Biochemist: The target is the ribonuclease P protein component from Alphaproteobacteria.

Target sequence: MPARPPRLKQRREFQRVAAKGQRAARPGLVLQALPAPGQPLRVGFTTTKKLGNAVTRNRARRRLREAARLLLGDGRTAGFNLVLIGRDATATRDFETLLGDLRGALRQAGVSPAQRVAEPVR

Starting minibinder sequence: ETEEEKDDRLIAFWQSLYARANEKEAQKLSDAIMVIIGGPEDEEDEPATEEEYNEAIATLNKFAKKNGVPEFQ

Here is the predicted structure of the unmutated complex.
């Protein structure tokens, strides 16, 4: 069972990652990734505050947390502070497609995803 | 230009200003960009108004003008 990655919780942590991190924008989310050598993986979740639907933002956050748990929760990724940013499409995009967006964003930002030996079901 | 392309340009603009800022200026720029990108999700937040977004952009542009950098358009 993948575990929840440790979280970024403080405003200043979000600001630092946004200022110094690599960003990778995908239709379903934006990833910001800042190397943190020698430290465990930590992940923050937020949504854009532009013209979004407020109810949709809560759903977007929940979907991003689940995507991160599935792709980063096996403990094989470390040495990064990540922020995942939801947009309006995050709440409604097909979930497997959203997982693909996160996987592509992680690769683009130079974050090694969890090992792809995800359960081969034959 | 799509909204996503504008967001990308705005964040890149902010990052370029941040690189030029001293510590106090960097904090002001970082506070401004939080209205645009958001912060910790577990708090109740109201959506940003158009006026708040415009104020954030104006804050960035004031710094840009002071430092001879073209303003965001």
């Amino acid at each position: 069972m993948p575990a929840r990655p440790p979280r970024l919780k403080q405003r200043r942590e979000f600001q630092r990652v946004a200022a110094k991190g690599q960003r990778a924008a995908r239709p379903g989310l934006v990833l910001q990734a800042l190397p943190a050598p020698g430290q465990p993986l930590r992940v923050g979740f937020t949504t854009t505050k532009k013209l979004g639907n407020a109810v949709t933002r809560n759903r977007a956050r929940r979907r991003l947390r689940e995507a991160a748990r599935l792709l980063l929760g096996d403990g094989r990724t470390a040495g990064f502070n990540l922020v995942l940013i939801g947009r309006d499409a995050t709440a409604t995009r097909d979930f497997e497609t959203l997982l693909g967006d996160l996987r592509g964003a992680l690769r683009q930002a130079g974050v090694s995803p969890a090992q792809r030996v995800a359960e081969p079901v034959r | 230009e799509t909204e996503e392309e504008k967001d990308d340009r705005l964040i890149a603009f902010w990052q370029s200003l941040y690189a030029r800022a001293n510590e106090k200026e960097a904090q002001k720029l970082s506070d401004a960009i939080m209205v645009i990108i958001g912060g910790p999700e577990d708090e109740e937040d109201e959506p940003a108004t158009e006026e708040e977004y415009n104020e954030a952009i104006a804050t960035l542009n004031k710094f840009a003008k002071k430092n001879g950098v073209p303003e965001f358009q």

All structures and binding effects here are computed predictions, not measurements.

Would you classify the binder variant I37→S as affinity-enhancing, affinity-reducing or neutral?

Structural biologist: Strongly affinity-reducing, by prediction. Binder I37, in helix 2, rests against target A18. The serine variant cannot be placed reliably, so its contacts are unknown, but a small polar side chain may remove needed hydrophobic bulk. The starting sequence remains the working design.

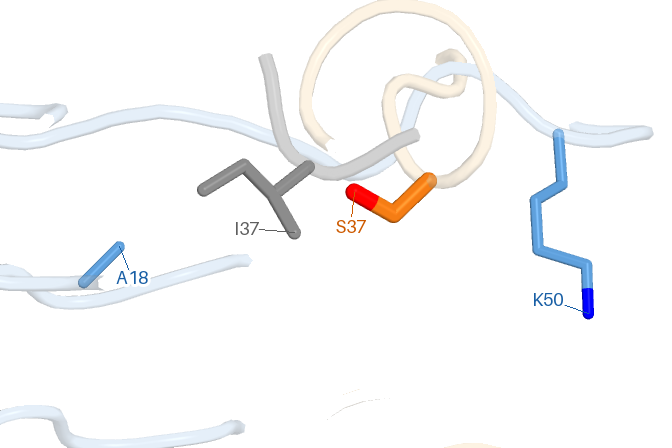
I37→S is overlaid on the earlier pose near target A18 and K50, with the old side chain gray, the new one orange and target residues blue. Only one of the repeated predictions is pictured each time, with dashes for its possible hydrogen bonds; the discussion ignores those that don't recur across predictions.

Biochemist: Is D7→N better, worse or the same as the working design?

Structural biologist: Better, in predicted binding. Binder D7, in helix 1, forms a salt bridge with target K50. Neutral asparagine makes no lasting target contact, and binder E50 pairs with that lysine instead. Perhaps E50 is the better-placed partner. N7 joins the working design.

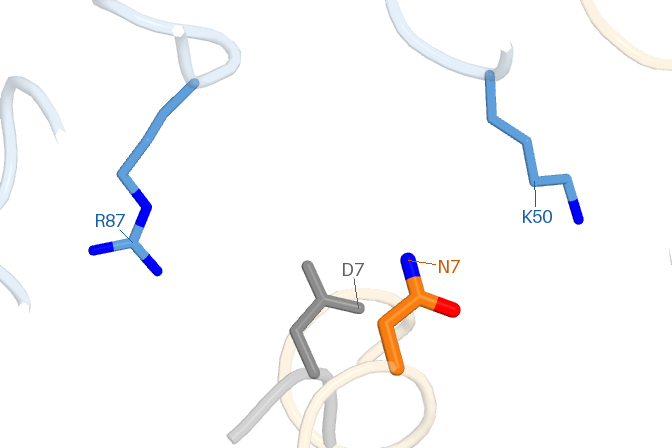
D7→N is shown with target K50 and R87.

Biochemist: How does D8→N change affinity?

Structural biologist: It is predicted to lower it sharply. Binder D8, in helix 1, forms a salt bridge with target R23, whereas asparagine offers only a hydrogen bond. The charge seems to matter here, and a new bridge from binder D45 to target R57 does not compensate. D8 stays.

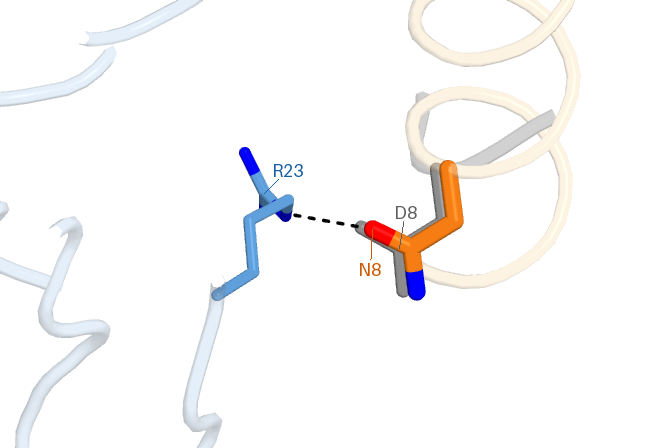
D8→N is shown with target R23.

Biochemist: How would you classify A48→S?

Structural biologist: As affinity-reducing in the prediction. Either residue at this binder loop position lies against target K49 and shares a backbone hydrogen bond with it. Elsewhere, binder I36 gains a backbone bond to target K49 and binder D45 a salt bridge to target R57, but binder Q27, D31 and I37 lose contacts with target Q15. The hydroxyl may shift how helix 2 sits. A48 stays.

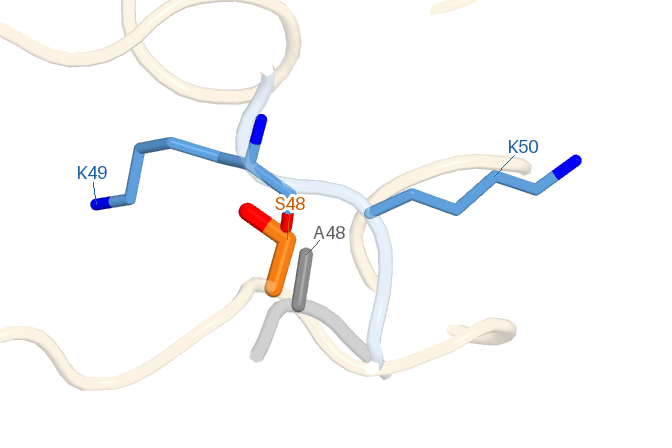
A48→S appears beside target K49 and K50.

Biochemist: Is M34→Y better, worse or the same for binding?

Structural biologist: Far worse, as modelled. Binder M34, in helix 2, nestles against target R11 and Q15. Tyrosine keeps R11 but trades Q15 for target K49. Binder D31 loses its hydrogen bond to target Q15 and binder A48 its packing against target K49, though binder P47 now meets target R57. A rigid ring probably fits poorly where flexible methionine can adapt, and M34 is retained.

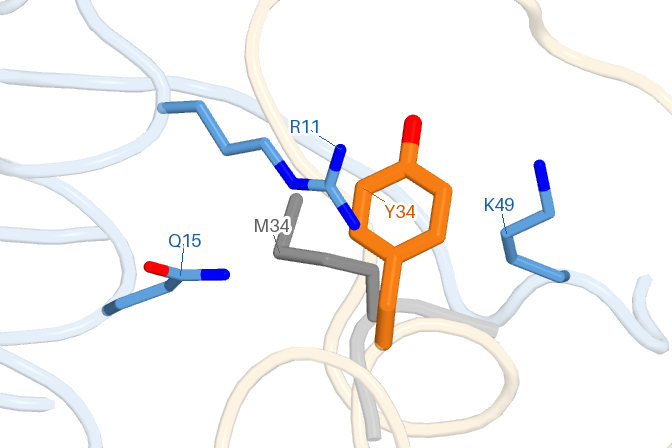
M34→Y is shown with target R11, Q15 and K49.

Biochemist: What does K28→E + M34→Y do to affinity?

Structural biologist: It is expected to lower it greatly. Binder K28, in helix 2, has no persistent target contact, while M34 touches target R11 and Q15. No trustworthy bound arrangement emerges for the pair. Tyrosine alone already fares badly, and reversing the charge at position 28 does not rescue it. Neither mutation is kept.

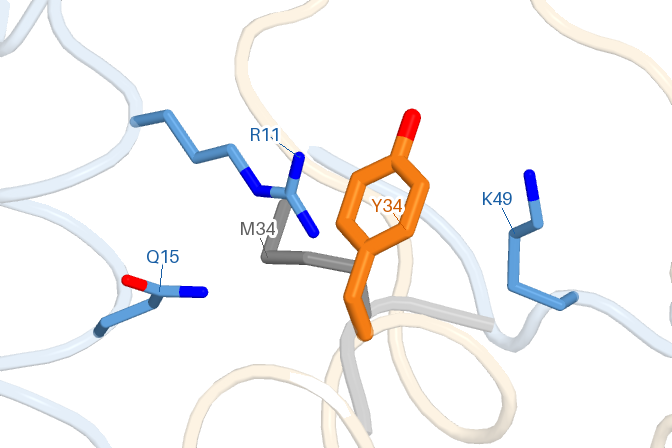
The M34→Y mutation of this pair is shown with target R11, Q15 and K49.

Biochemist: Is I11→L + W14→Y enhancing, reducing or neutral?

Structural biologist: Affinity-enhancing, by prediction. Both sit in binder helix 1. I11 only grazes target R23, whereas leucine settles against it, and tyrosine covers target A18 and A19 as tryptophan does. Binder Q15 gains a hydrogen bond to the target G21 backbone, and binder M34 and P47 gain packing against target F14 and R57, respectively. Binder I37 leaves target Q15 and A18. The helix may seat better, but neither mutation can be credited alone. Both enter the working design.

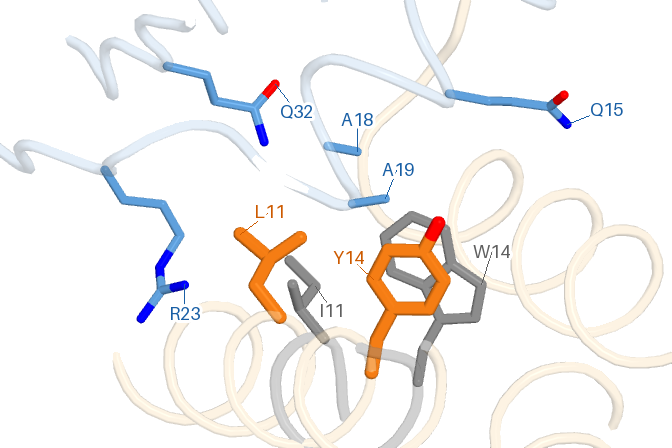
I11→L + W14→Y is shown with target Q15, A18, A19, R23 and Q32.

Biochemist: How does E4→D compare with the working design?

Structural biologist: Its computed binding is better. Binder E4, in helix 1, forms a salt bridge with target R87 but lies near the like-charged target D88. The shorter aspartate keeps the bridge, bonds to R87 through its own backbone and hydrogen-bonds to the D88 backbone. That plausibly turns repulsion into attraction, outweighing a lost hydrogen bond from binder Q27 to target Q15. D4 is carried forward.

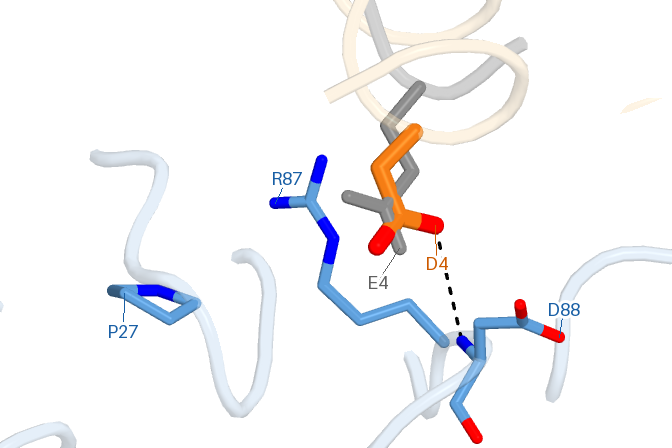
E4→D appears with target P27, R87 and D88.

Biochemist: How does S30→N affect affinity?

Structural biologist: The prediction leaves it about unchanged. Binder S30, in helix 2, leans on target Q15. Asparagine does too, adding a hydrogen bond from its backbone, and binder Y18 reaches target K20. These extra contacts bring no clear benefit, so S30 stays.

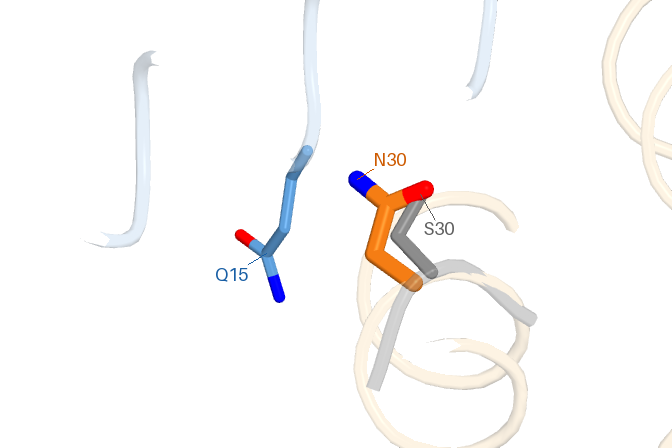
S30→N is shown with target Q15.

Biochemist: Which class does the binder's Q15→S fall into?

Structural biologist: Affinity-reducing, as computed. This helix 1 glutamine hydrogen-bonds to the backbone of target A18 and G21 and lies against target A19. Serine keeps the A18 bond and finds target R23, while binder Y18 meets target K20, but the G21 and A19 contacts go. Serine is probably too short to span that stretch. Glutamine is retained.

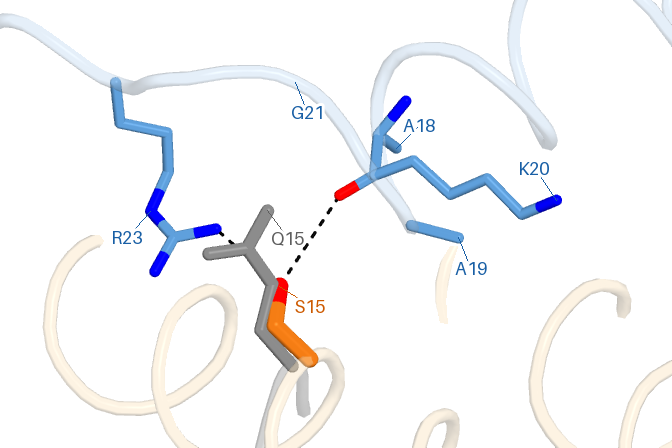
Binder Q15→S is shown with target A18, A19, K20, G21 and R23.

Biochemist: Is D4→T + D45→E better, worse or the same?

Structural biologist: Worse, in predicted binding. Threonine still touches target R87 but lacks aspartate's salt bridge and its hydrogen bonds to target R87 and D88. In the binder loop, position 45 swaps a backbone hydrogen bond to target R57 for a salt bridge with target K49. The losses at position 4 are a plausible cause, though the effects are not separated. Neither mutation is kept.

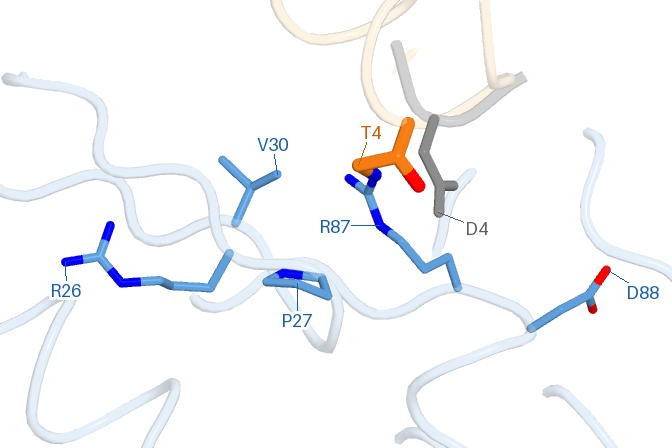
D4→T appears with target R26, P27, V30, R87 and D88.

Biochemist: How does D45→Q change affinity?

Structural biologist: It is expected to leave it much the same. Binder D45 bonds through its backbone to target R57, whereas glutamine only brushes target K49 and R57. Neither that bond nor the charge appears essential. The working design keeps D45.

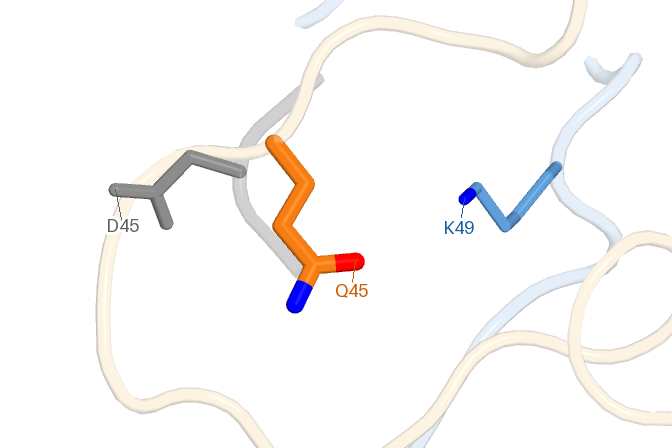
D45→Q is shown with target K49.

Biochemist: How would you classify N7→E + M34→K?

Structural biologist: As affinity-reducing in the model. Binder position 7 goes from skimming target T48 to resting against it. Lysine at 34 loses methionine's contacts with target F14 and Q15 and puts a positive charge beside target R11. Binder D31 loses its links to target R11 and Q15, and binder D4 its bond to target D88. Repulsion and poorer packing could explain this, but neither mutation is isolated. Both are dropped.

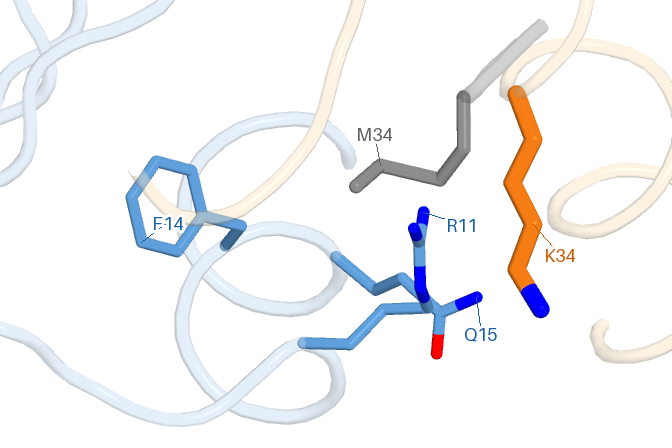
M34→K is shown with target R11, F14 and Q15.

Biochemist: Is G38→E + T49→S better, worse or the same as the working design?

Structural biologist: Far worse, by prediction. Both lie in the binder loop. Glutamate keeps glycine's backbone bond to target T46 and adds hydrogen bonds to target T47, packing against target K49 and salt bridges to target R57 and R61. Serine loses threonine's faint contact with target L51. Meanwhile, binder G39 and A48 lose their backbone bonds to target T46 and K49, and binder D31 its bridge to target R11. Either mutation might distort the loop at a cost the new contacts cannot repay. Neither is kept.

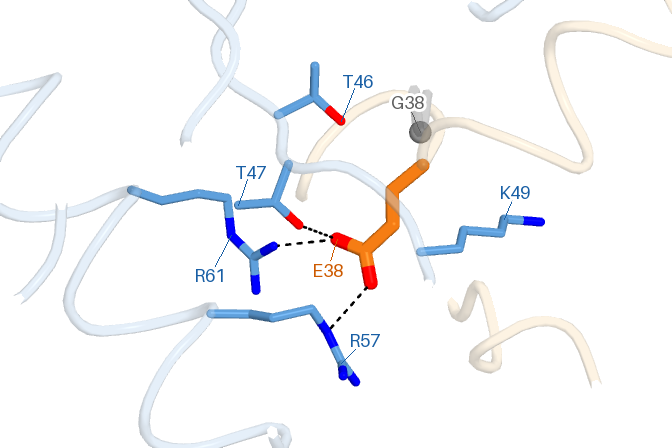
G38→E appears with target T46, T47, K49, R57 and R61.

Biochemist: What does D4→E + Q15→H do to affinity?

Structural biologist: It is predicted to lower it greatly. In helix 1, binder D4 holds target R87 and D88, and binder Q15 holds target A18, A19 and G21. The variant's placement is too uncertain to describe new contacts. Glutamate undoes an earlier gain, and histidine may not match glutamine's hydrogen bonding, but its own effect is not isolated. The working design stands.

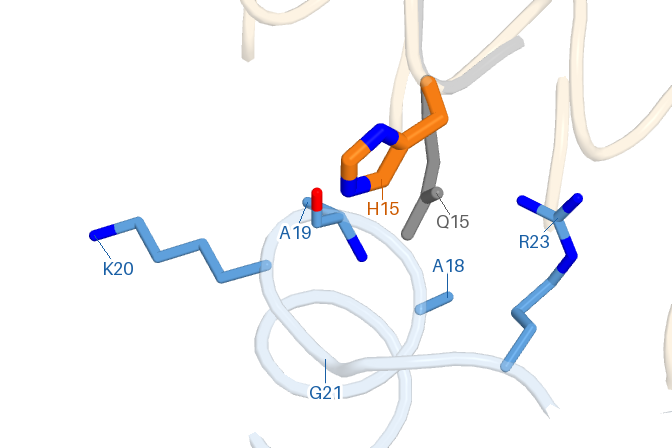
Binder Q15→H is shown with target A18, A19, K20, G21 and R23.

Biochemist: Is E41→A enhancing, reducing or neutral?

Structural biologist: About neutral for predicted affinity. Binder E41, in the loop, forms salt bridges with target R7 and R65 and lies against target R61. Alanine keeps none of these, so the contacts do not explain the result. E41 stays.

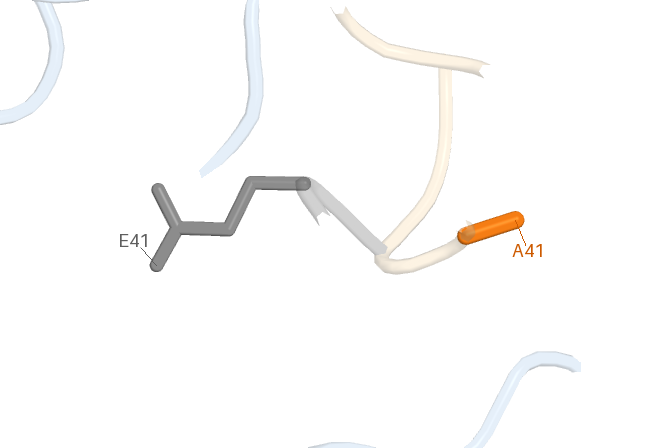
E41→A is shown with the earlier binder overlaid on the new pose and no target residue near enough to draw.

Biochemist: Which design is best overall?

Structural biologist: The one carrying E4→D + D7→N + I11→L + W14→Y. Its predicted binding is far better than the starting design's, and its interface is modelled with confidence.

Final sequence: ETEDEKNDRLLAFYQSLYARANEKEAQKLSDAIMVIIGGPEDEEDEPATEEEYNEAIATLNKFAKKNGVPEFQ

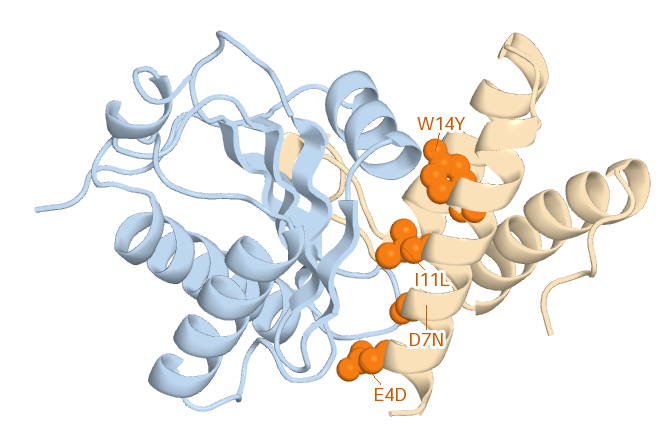
The final complex shows the target in pale blue, the binder in pale orange and the side chains that differ from the start as orange spheres.

Biochemist: What does this target want from a binder?

Structural biologist: The predictions favor precisely placed acids on binder helix 1: a short aspartate at 4 for target R87 and the D88 backbone, and another at 8, which pairs with target R23 earlier and R87 in the final design. Neutral asparagine is preferred at 7. Leucine at 11 and tyrosine at 14, favored as a pair, cover target R23, A18 and A19, while glutamine at 15 reaches the target backbone.

On helix 2, they favor flexible, nonpolar M34 against target R11, F14 and Q15, and hydrophobic I37, which ends up against target I85. Binder D31's links to target R11 and Q15, and the backbone bonds from the binder loop to target T46 and K49, also look worth preserving. Binder positions 30, 41 and 45 tolerate the single mutations tried.

The predictions argue against neutralizing binder D8, putting serine at 15, 37 or 48, or putting tyrosine at 34. Threonine at 4, lysine at 34 and glutamate at 38 are suspect, though seen only in pairs. Even on this arginine- and lysine-rich surface, extra salt bridges do not reliably improve predicted binding.